The surface this nanobody covers is a patch of strands and loops, rich in acidic residues with hydrophobic ones among them, on a bacterial biotin/lipoyl-binding carrier protein. All structures here are predicted, and every effect on binding is a computational judgement of the modelled interface, not a measurement.

Target: MSKTLHTELAASVFKIHVSPGDRLDAGDTVATLESMKMEIPIVAEVACRIDEILVEEGDIVDEGDAVARWSGC

Starting nanobody: QVQLVESGGGSVQAGGSLRLSCAASGSIFSISNVGWYRQAPGKQRELVAAITRSGILIYADFVKGRFTISRDNAKNTVYLQMNSLKPEDTAVYYCKAFLSARYDDSRPQYYWGQGTQVTVSS

Computed backbone of the complex, before any changes:
Amino acid sequence: MSKTLHTELAASVFKIHVSPGDRLDAGDTVATLESMKMEIPIVAEVACRIDEILVEEGDIVDEGDAVARWSGC
Amino acid sequence: QVQLVESGGGSVQAGGSLRLSCAASGSIFSISNVGWYRQAPGKQRELVAAITRSGILIYADFVKGRFTISRDNAKNTVYLQMNSLKPEDTAVYYCKAFLSARYDDSRPQYYWGQGTQVTVSS
Repeated sequence: MSKTLHTELAASVFKIHVSPGDRLDAGDTVATLESMKMEIPIVAEVACRIDEILVEEGDIVDEGDAVARWSGC
Repeated sequence: QVQLVESGGGSVQAGGSLRLSCAASGSIFSISNVGWYRQAPGKQRELVAAITRSGILIYADFVKGRFTISRDNAKNTVYLQMNSLKPEDTAVYYCKAFLSARYDDSRPQYYWGQGTQVTVSS
């Protein structure tokens, strides 16, 4: 089952560390956001596979916006 | 199909002001994040300023209070007021609207304008 990873804050997308098809372990970084000059990592909470990347570097997100879709391993 | 139209670009002397407009042909601005980006020759496109759908403002460091972004949802328009312009502000300015995946939607939608030239001479 595919799940959606959402941002919890307004930010710009600074860096995307993964590609569709990548397999991640818990704690691996999916993306880094920038807010108030702080870099804020979004990490995988569980082992997963990235299904889609829904944003690009430089994009603007607000609280609740979708960043990626993923599925459990 | 939504289209974004930038306007308000042109040539000014250093220290001058311009107001850019980004107008949409539909009512997406009330539910979208909107950003202004610029690209100078030989440089990568960079964020200038943004306003999120909830009204949070984001400015690049180089703006340093010189630019103000605002949104008028009744007119489906986002504005960038640019004051105290410098020659290094010369670039093509683009607006981008980002409509995130909503409930029941499976994919985000992105819309770019075609750009408006800003030239600041010394």

Residues are numbered sequentially along each chain, not by an antibody scheme. Replacements are always in the binder, and each variant is built on and compared with the current lead, initially the starting nanobody.

Is A50L, in CDR2, harmful or helpful to the complex?

Result: Very harmful, by prediction. The binder's Ala50 rests against the target's Ile60, whereas with leucine no reliable complex emerges. The larger side chain probably lacks room.

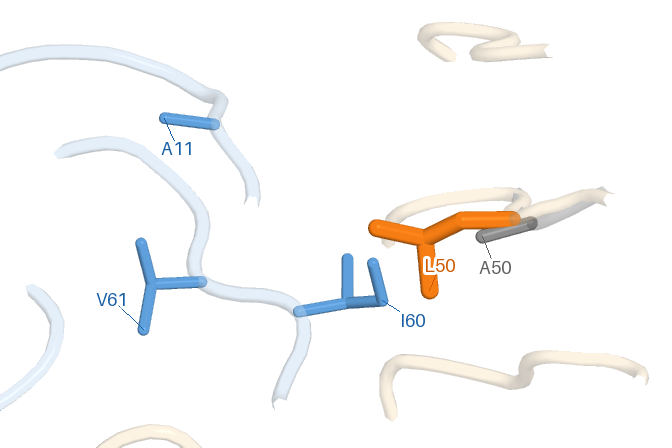
A50L overlaid on the earlier pose near target Ala11, Ile60 and Val61, with the old side chain gray, the new one orange and target residues blue. Here and below, any dashes link polar atoms that lie close in one sampled model; the discussion ignores those that don't recur across predictions.

N33Q, in CDR1: keep or toss?

Result: Toss; predicted binding worsens sharply. The binder's Asn33 lies against target Ile60 and hydrogen-bonds to its backbone and to Asp65. The glutamine variant cannot be placed with confidence, which suggests that the same amide, one carbon farther out, no longer fits these partners.

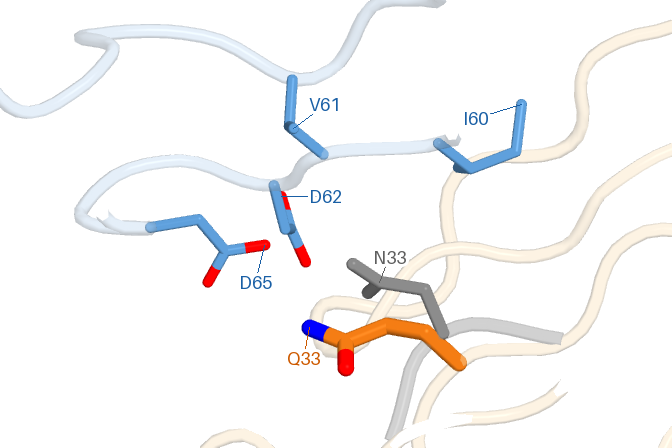
N33Q overlaid on the earlier pose near target Ile60, Val61, Asp62 and Asp65.

Does R53G/S54P, in CDR2, make a better or a worse binder?

Result: A far worse one, as modelled, with no trustworthy binding position. In the lead, Arg53 touches the target's Asp62, hydrogen-bonds to the Glu63 backbone and forms a salt bridge with Asp65, while Ser54 bonds to Asp62 through both backbone and side chain. Glycine removes the charge, and proline has neither a hydroxyl nor a backbone NH. Either loss could be responsible.

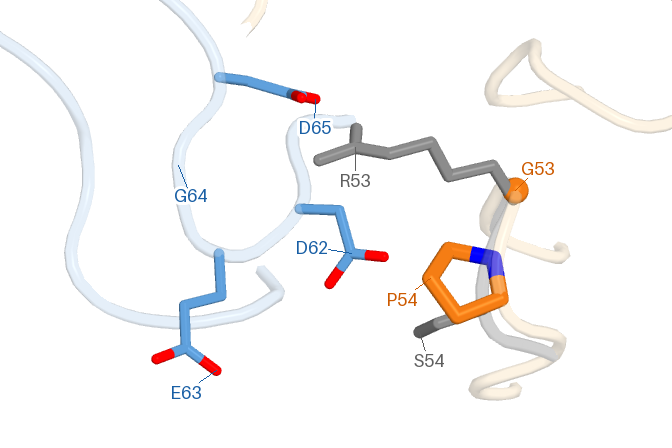
R53G/S54P beside target Asp62, Glu63, Gly64 and Asp65.

Does S106Q, in CDR3, harm or help the complex?

Result: It is predicted to help, and the variant becomes the current lead. Serine and glutamine both hydrogen-bond to the target's Arg69 through their backbone, so the contacts do not explain the gain.

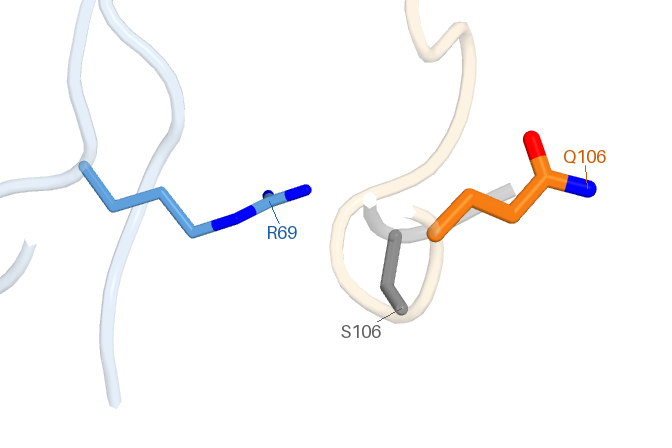
S106Q beside target Arg69.

S100A, in CDR3: keep or toss?

Result: Either; predicted binding is about the same, so the lead retains serine. Alanine still sits against the target's Asp65 but gives up serine's hydrogen bond to the Ala66 backbone. That bond appears dispensable.

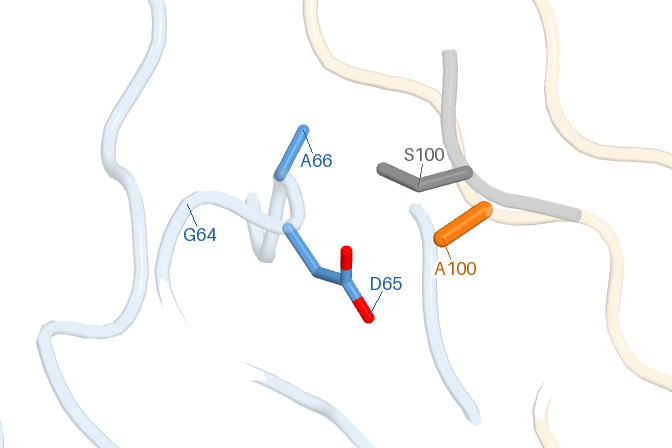
S100A beside target Gly64, Asp65 and Ala66.

Is the binder better or worse with K96S/Y110N, both in CDR3?

Result: Far worse, by prediction. In the lead, Lys96 forms a salt bridge with the target's Asp59, and Tyr110 only grazes Glu56. The variant yields no dependable complex. Losing the salt bridge is a plausible cause, but the paired change cannot establish that.

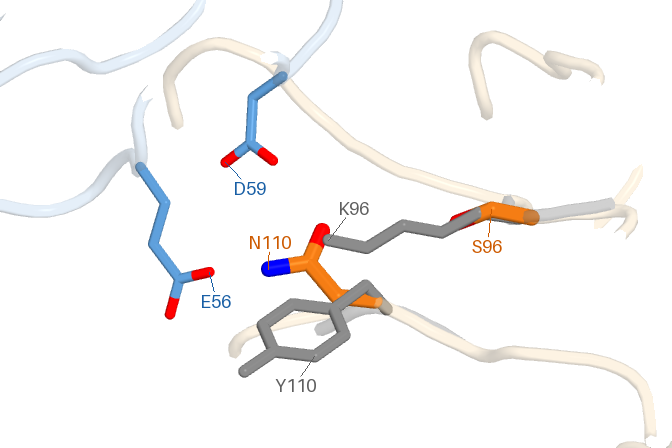
K96S/Y110N overlaid on the earlier pose near target Glu56 and Asp59.

Is R53K/R107K, in CDR2 and CDR3, harmful or helpful?

Result: Harmful, as modelled. The lysines preserve the salt bridges, from position 53 to the target's Asp65 and from 107 to Glu52, but the hydrogen bond from 53 to the Glu63 backbone disappears. Arginine's broader hydrogen-bonding head may matter at either position.

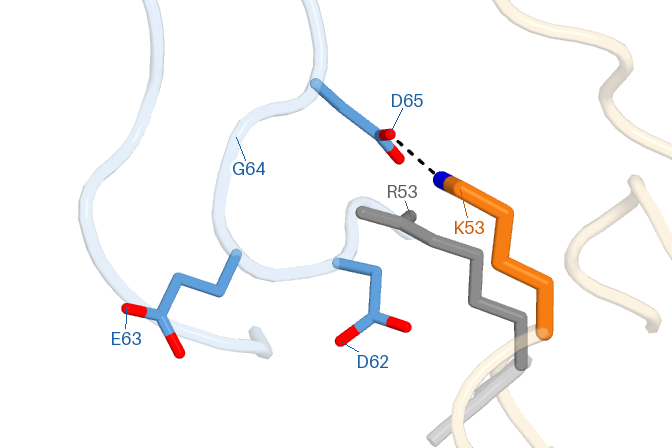
R53K beside target Asp62, Glu63, Gly64 and Asp65.

R107N, in CDR3: keep or toss?

Result: Toss; expected binding falls steeply. Short, neutral asparagine cannot reproduce Arg107's salt bridge with the target's Glu52, and the complex becomes uncertain. Since the variant with lysine here suffers less, a long, positive side chain seems important.

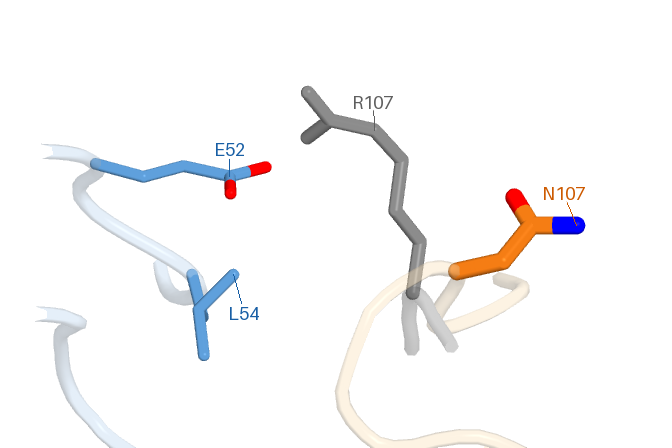
R107N beside target Glu52 and Leu54.

Does Q109E/Y110R, in CDR3, yield a better or a worse binder?

Result: A better predicted binder, and both replacements enter the lead. Position 109 has no stable target contact before or after. Where tyrosine only brushed the target's Glu56, Arg110 lies along it, forms salt bridges with Glu56 and Asp59, and hydrogen-bonds to the Leu54 backbone. The binder's Phe98 also trades contact with target Ile60 for Val55. A positive charge suits these acids and may explain the gain, though neither replacement is tested alone.

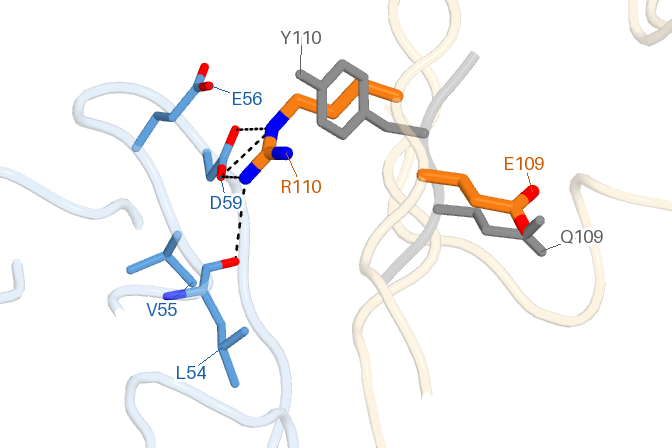
Q109E/Y110R with target Leu54, Val55, Glu56 and Asp59.

Is A50V, in CDR2, harmful or helpful to the complex?

Result: Very harmful, by prediction. Valine still touches the target's Ile60, but the binder's Ile58 loses its packing against target Ala11 and Ile60. The binder's Phe98 switches from Val55 back to Ile60, and its Arg110 settles against Asp59. As with leucine, the likely problem is bulk, here enough to disturb the neighbors.

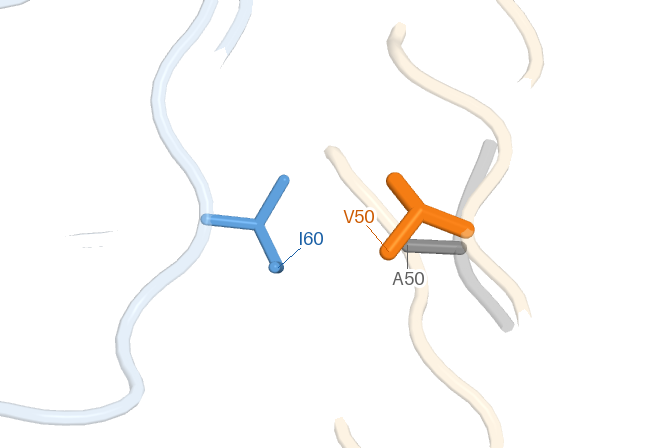
A50V beside target Ile60.

P108F, in CDR3: keep or toss?

Result: Toss; modelled binding worsens. Proline rests on the target's hydrophobic Leu54, whereas phenylalanine meets the charged Asp59. The binder's Ala101 and Tyr103 lose backbone hydrogen bonds to target Ala66 and Arg69, respectively, and its Phe98 exchanges Val55 for Ile60. Proline's rigid ring may hold the loop in a shape that supports these contacts.

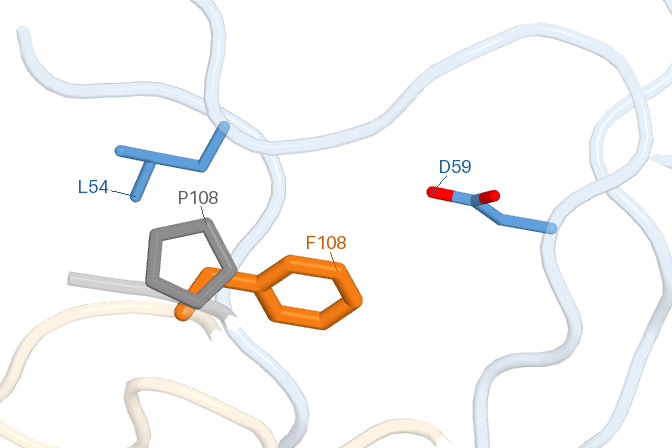
P108F beside target Leu54 and Asp59.

Would F98W, in CDR3, make this a better or a worse binder?

Result: A much worse one, as computed. Phenylalanine lies against the target's Val55 and Asp59; tryptophan keeps Val55, leaves Asp59 and reaches Ile60, Val61 and Asp65. The binder's Arg53 swaps packing on Asp62 for a backbone hydrogen bond to it. The wider contact brings no benefit, perhaps because the larger ring crowds the center of the interface.

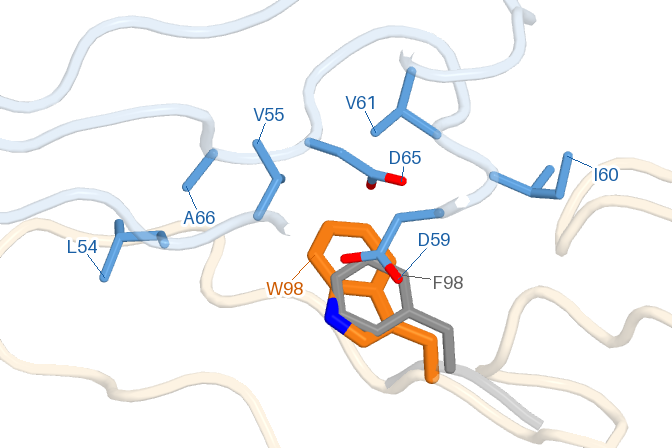
F98W among target Leu54, Val55, Asp59, Ile60, Val61, Asp65 and Ala66.

Does S54E, in CDR2, harm or help the complex?

Result: It is predicted to harm it. Glutamate keeps the backbone hydrogen bond to the target's Asp62 and presses against that residue, but serine's side-chain bond is gone. Putting a negative charge in place of a hydrogen-bond donor, next to an acid, probably accounts for the decline.

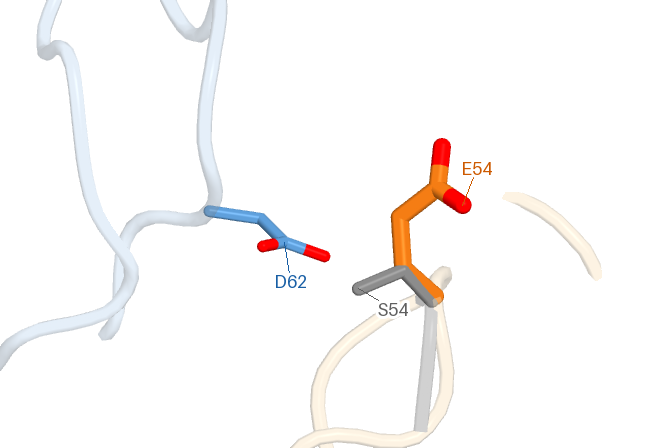
S54E beside target Asp62.

S100A, now on the lead carrying Q109E/Y110R: keep or toss?

Result: Keep; predicted binding improves, making this the current lead. Here Ser100 hydrogen-bonds to the target's Asp65 rather than Ala66. Alanine drops that bond while staying against Asp65, and the binder's Arg53 stops packing on Asp62. These losses do not explain the gain, but the comparison shows that a replacement that is neutral in one background can be favored in another.

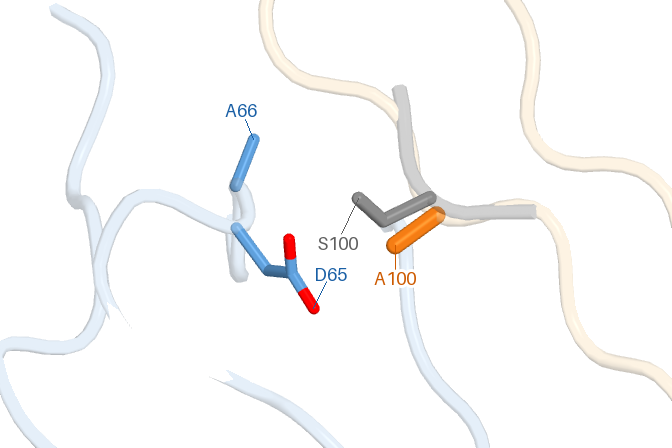
S100A beside target Asp65 and Ala66.

Is the binder better or worse with T52H, in CDR2?

Result: Far worse, as modelled. Threonine touches and hydrogen-bonds to the target's Asp62. Histidine contacts Ala10, Ile60 and Asp62 and bonds to the backbones of Ala11 and Val61, but loses the bond to Asp62. The site seems to prefer a compact hydroxyl group to a ring with more partners.

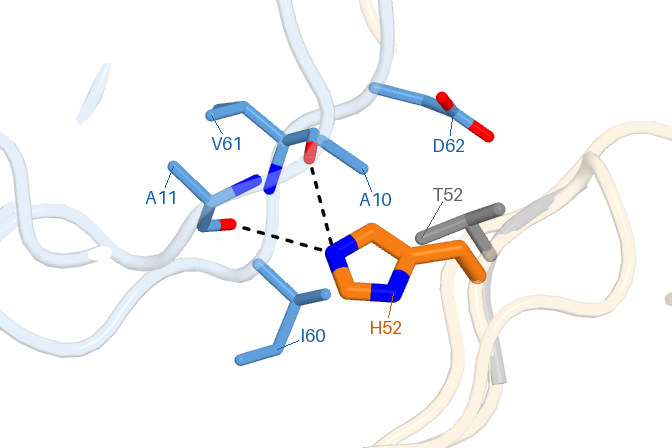
T52H among target Ala10, Ala11, Ile60, Val61 and Asp62.

Is Q106D, in CDR3, harmful or helpful?

Result: Neither; it is predicted to be roughly neutral, and glutamine stays. Aspartate retains the backbone hydrogen bond to the target's Arg69 and adds a salt bridge with it, while the binder's Arg53 regains its packing on Asp62. The new charge pair may only repay the cost of drawing those groups out of water.

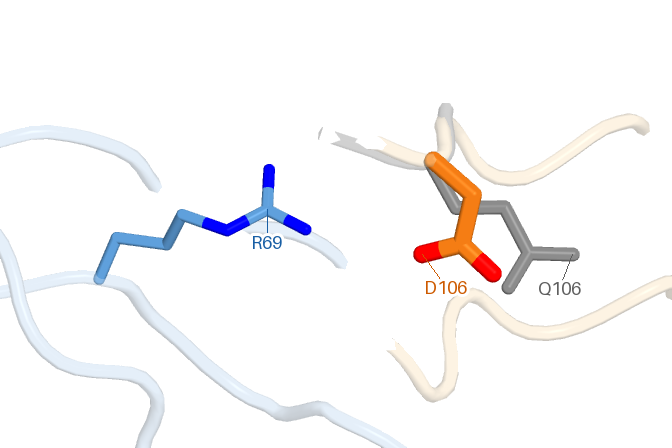
Q106D beside target Arg69.

N33S/F98M, in CDR1 and CDR3: keep or toss?

Result: Toss; predicted binding is much poorer. Serine still touches the target's Ile60 but lacks asparagine's contact with Val61 and its hydrogen bonds to the Ile60 backbone and Asp65. Methionine keeps Asp59 but loses Val55. Elsewhere, the binder's Asp104 loses a backbone bond to Arg69, and its Arg53 gains one to Asp62. Both new side chains may fit less well, but their effects cannot be separated.

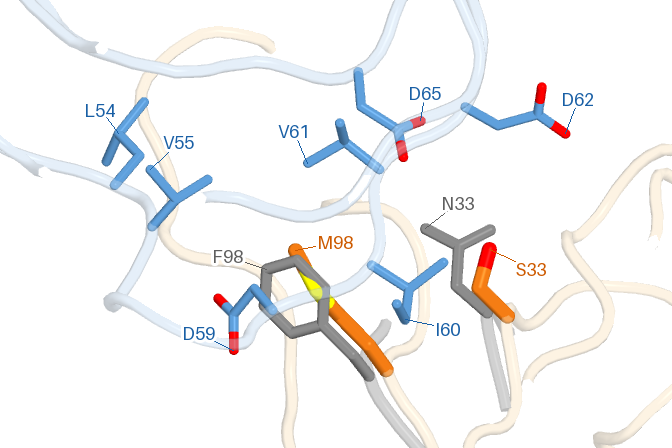
N33S/F98M among target Leu54, Val55, Asp59, Ile60, Val61, Asp62 and Asp65.

The best design overall carries S100A/S106Q/Q109E/Y110R. It is predicted to bind far better than the starting nanobody, and its interface is modelled with confidence.

Final nanobody: QVQLVESGGGSVQAGGSLRLSCAASGSIFSISNVGWYRQAPGKQRELVAAITRSGILIYADFVKGRFTISRDNAKNTVYLQMNSLKPEDTAVYYCKAFLAARYDDQRPERYWGQGTQVTVSS

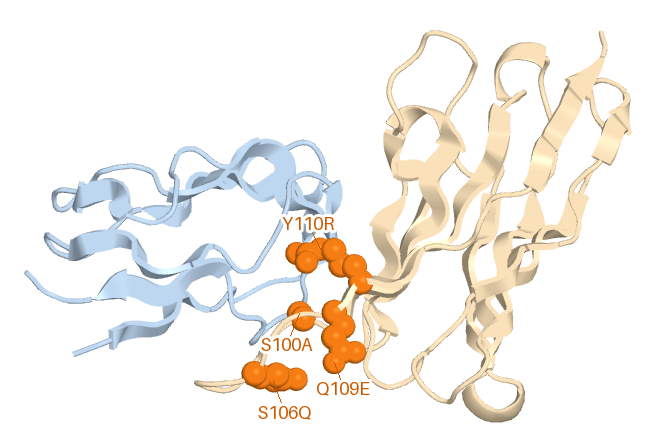
The final complex, with the target pale blue, the binder pale orange and side chains that differ from the start as orange spheres.

On this target, the predictions favor a close-fitting center bordered by positive charges and hydrogen-bond donors. Around the target's Ile60, the binder does best with small Ala50 and with Asn33, whose amide reaches both the Ile60 backbone and Asp65; its Leu47 and Ile58 also cover Ile60 but are untested. Binder Phe98 suits target Val55, and Pro108 suits Leu54. The target's Asp62 favors small hydroxyl side chains at binder positions 52 and 54.

The other acids pair with long, positive binder side chains: Arg53 with Asp65, Lys96 with Asp59, Arg107 with Glu52, and Arg110 with Glu56 and Asp59. Of these, only Arg107 is tested alone, and Arg110 arrives together with Glu109. In the final background, alanine is preferred to serine at 100, and glutamine and aspartate serve about equally at 106, where the backbone binds target Arg69.

The predictions argue against extra bulk at 33, 50, 52, 98 and 108, against a negative charge facing Asp62, and against stripping away the positive charges. Added contacts alone are no sign of a better design.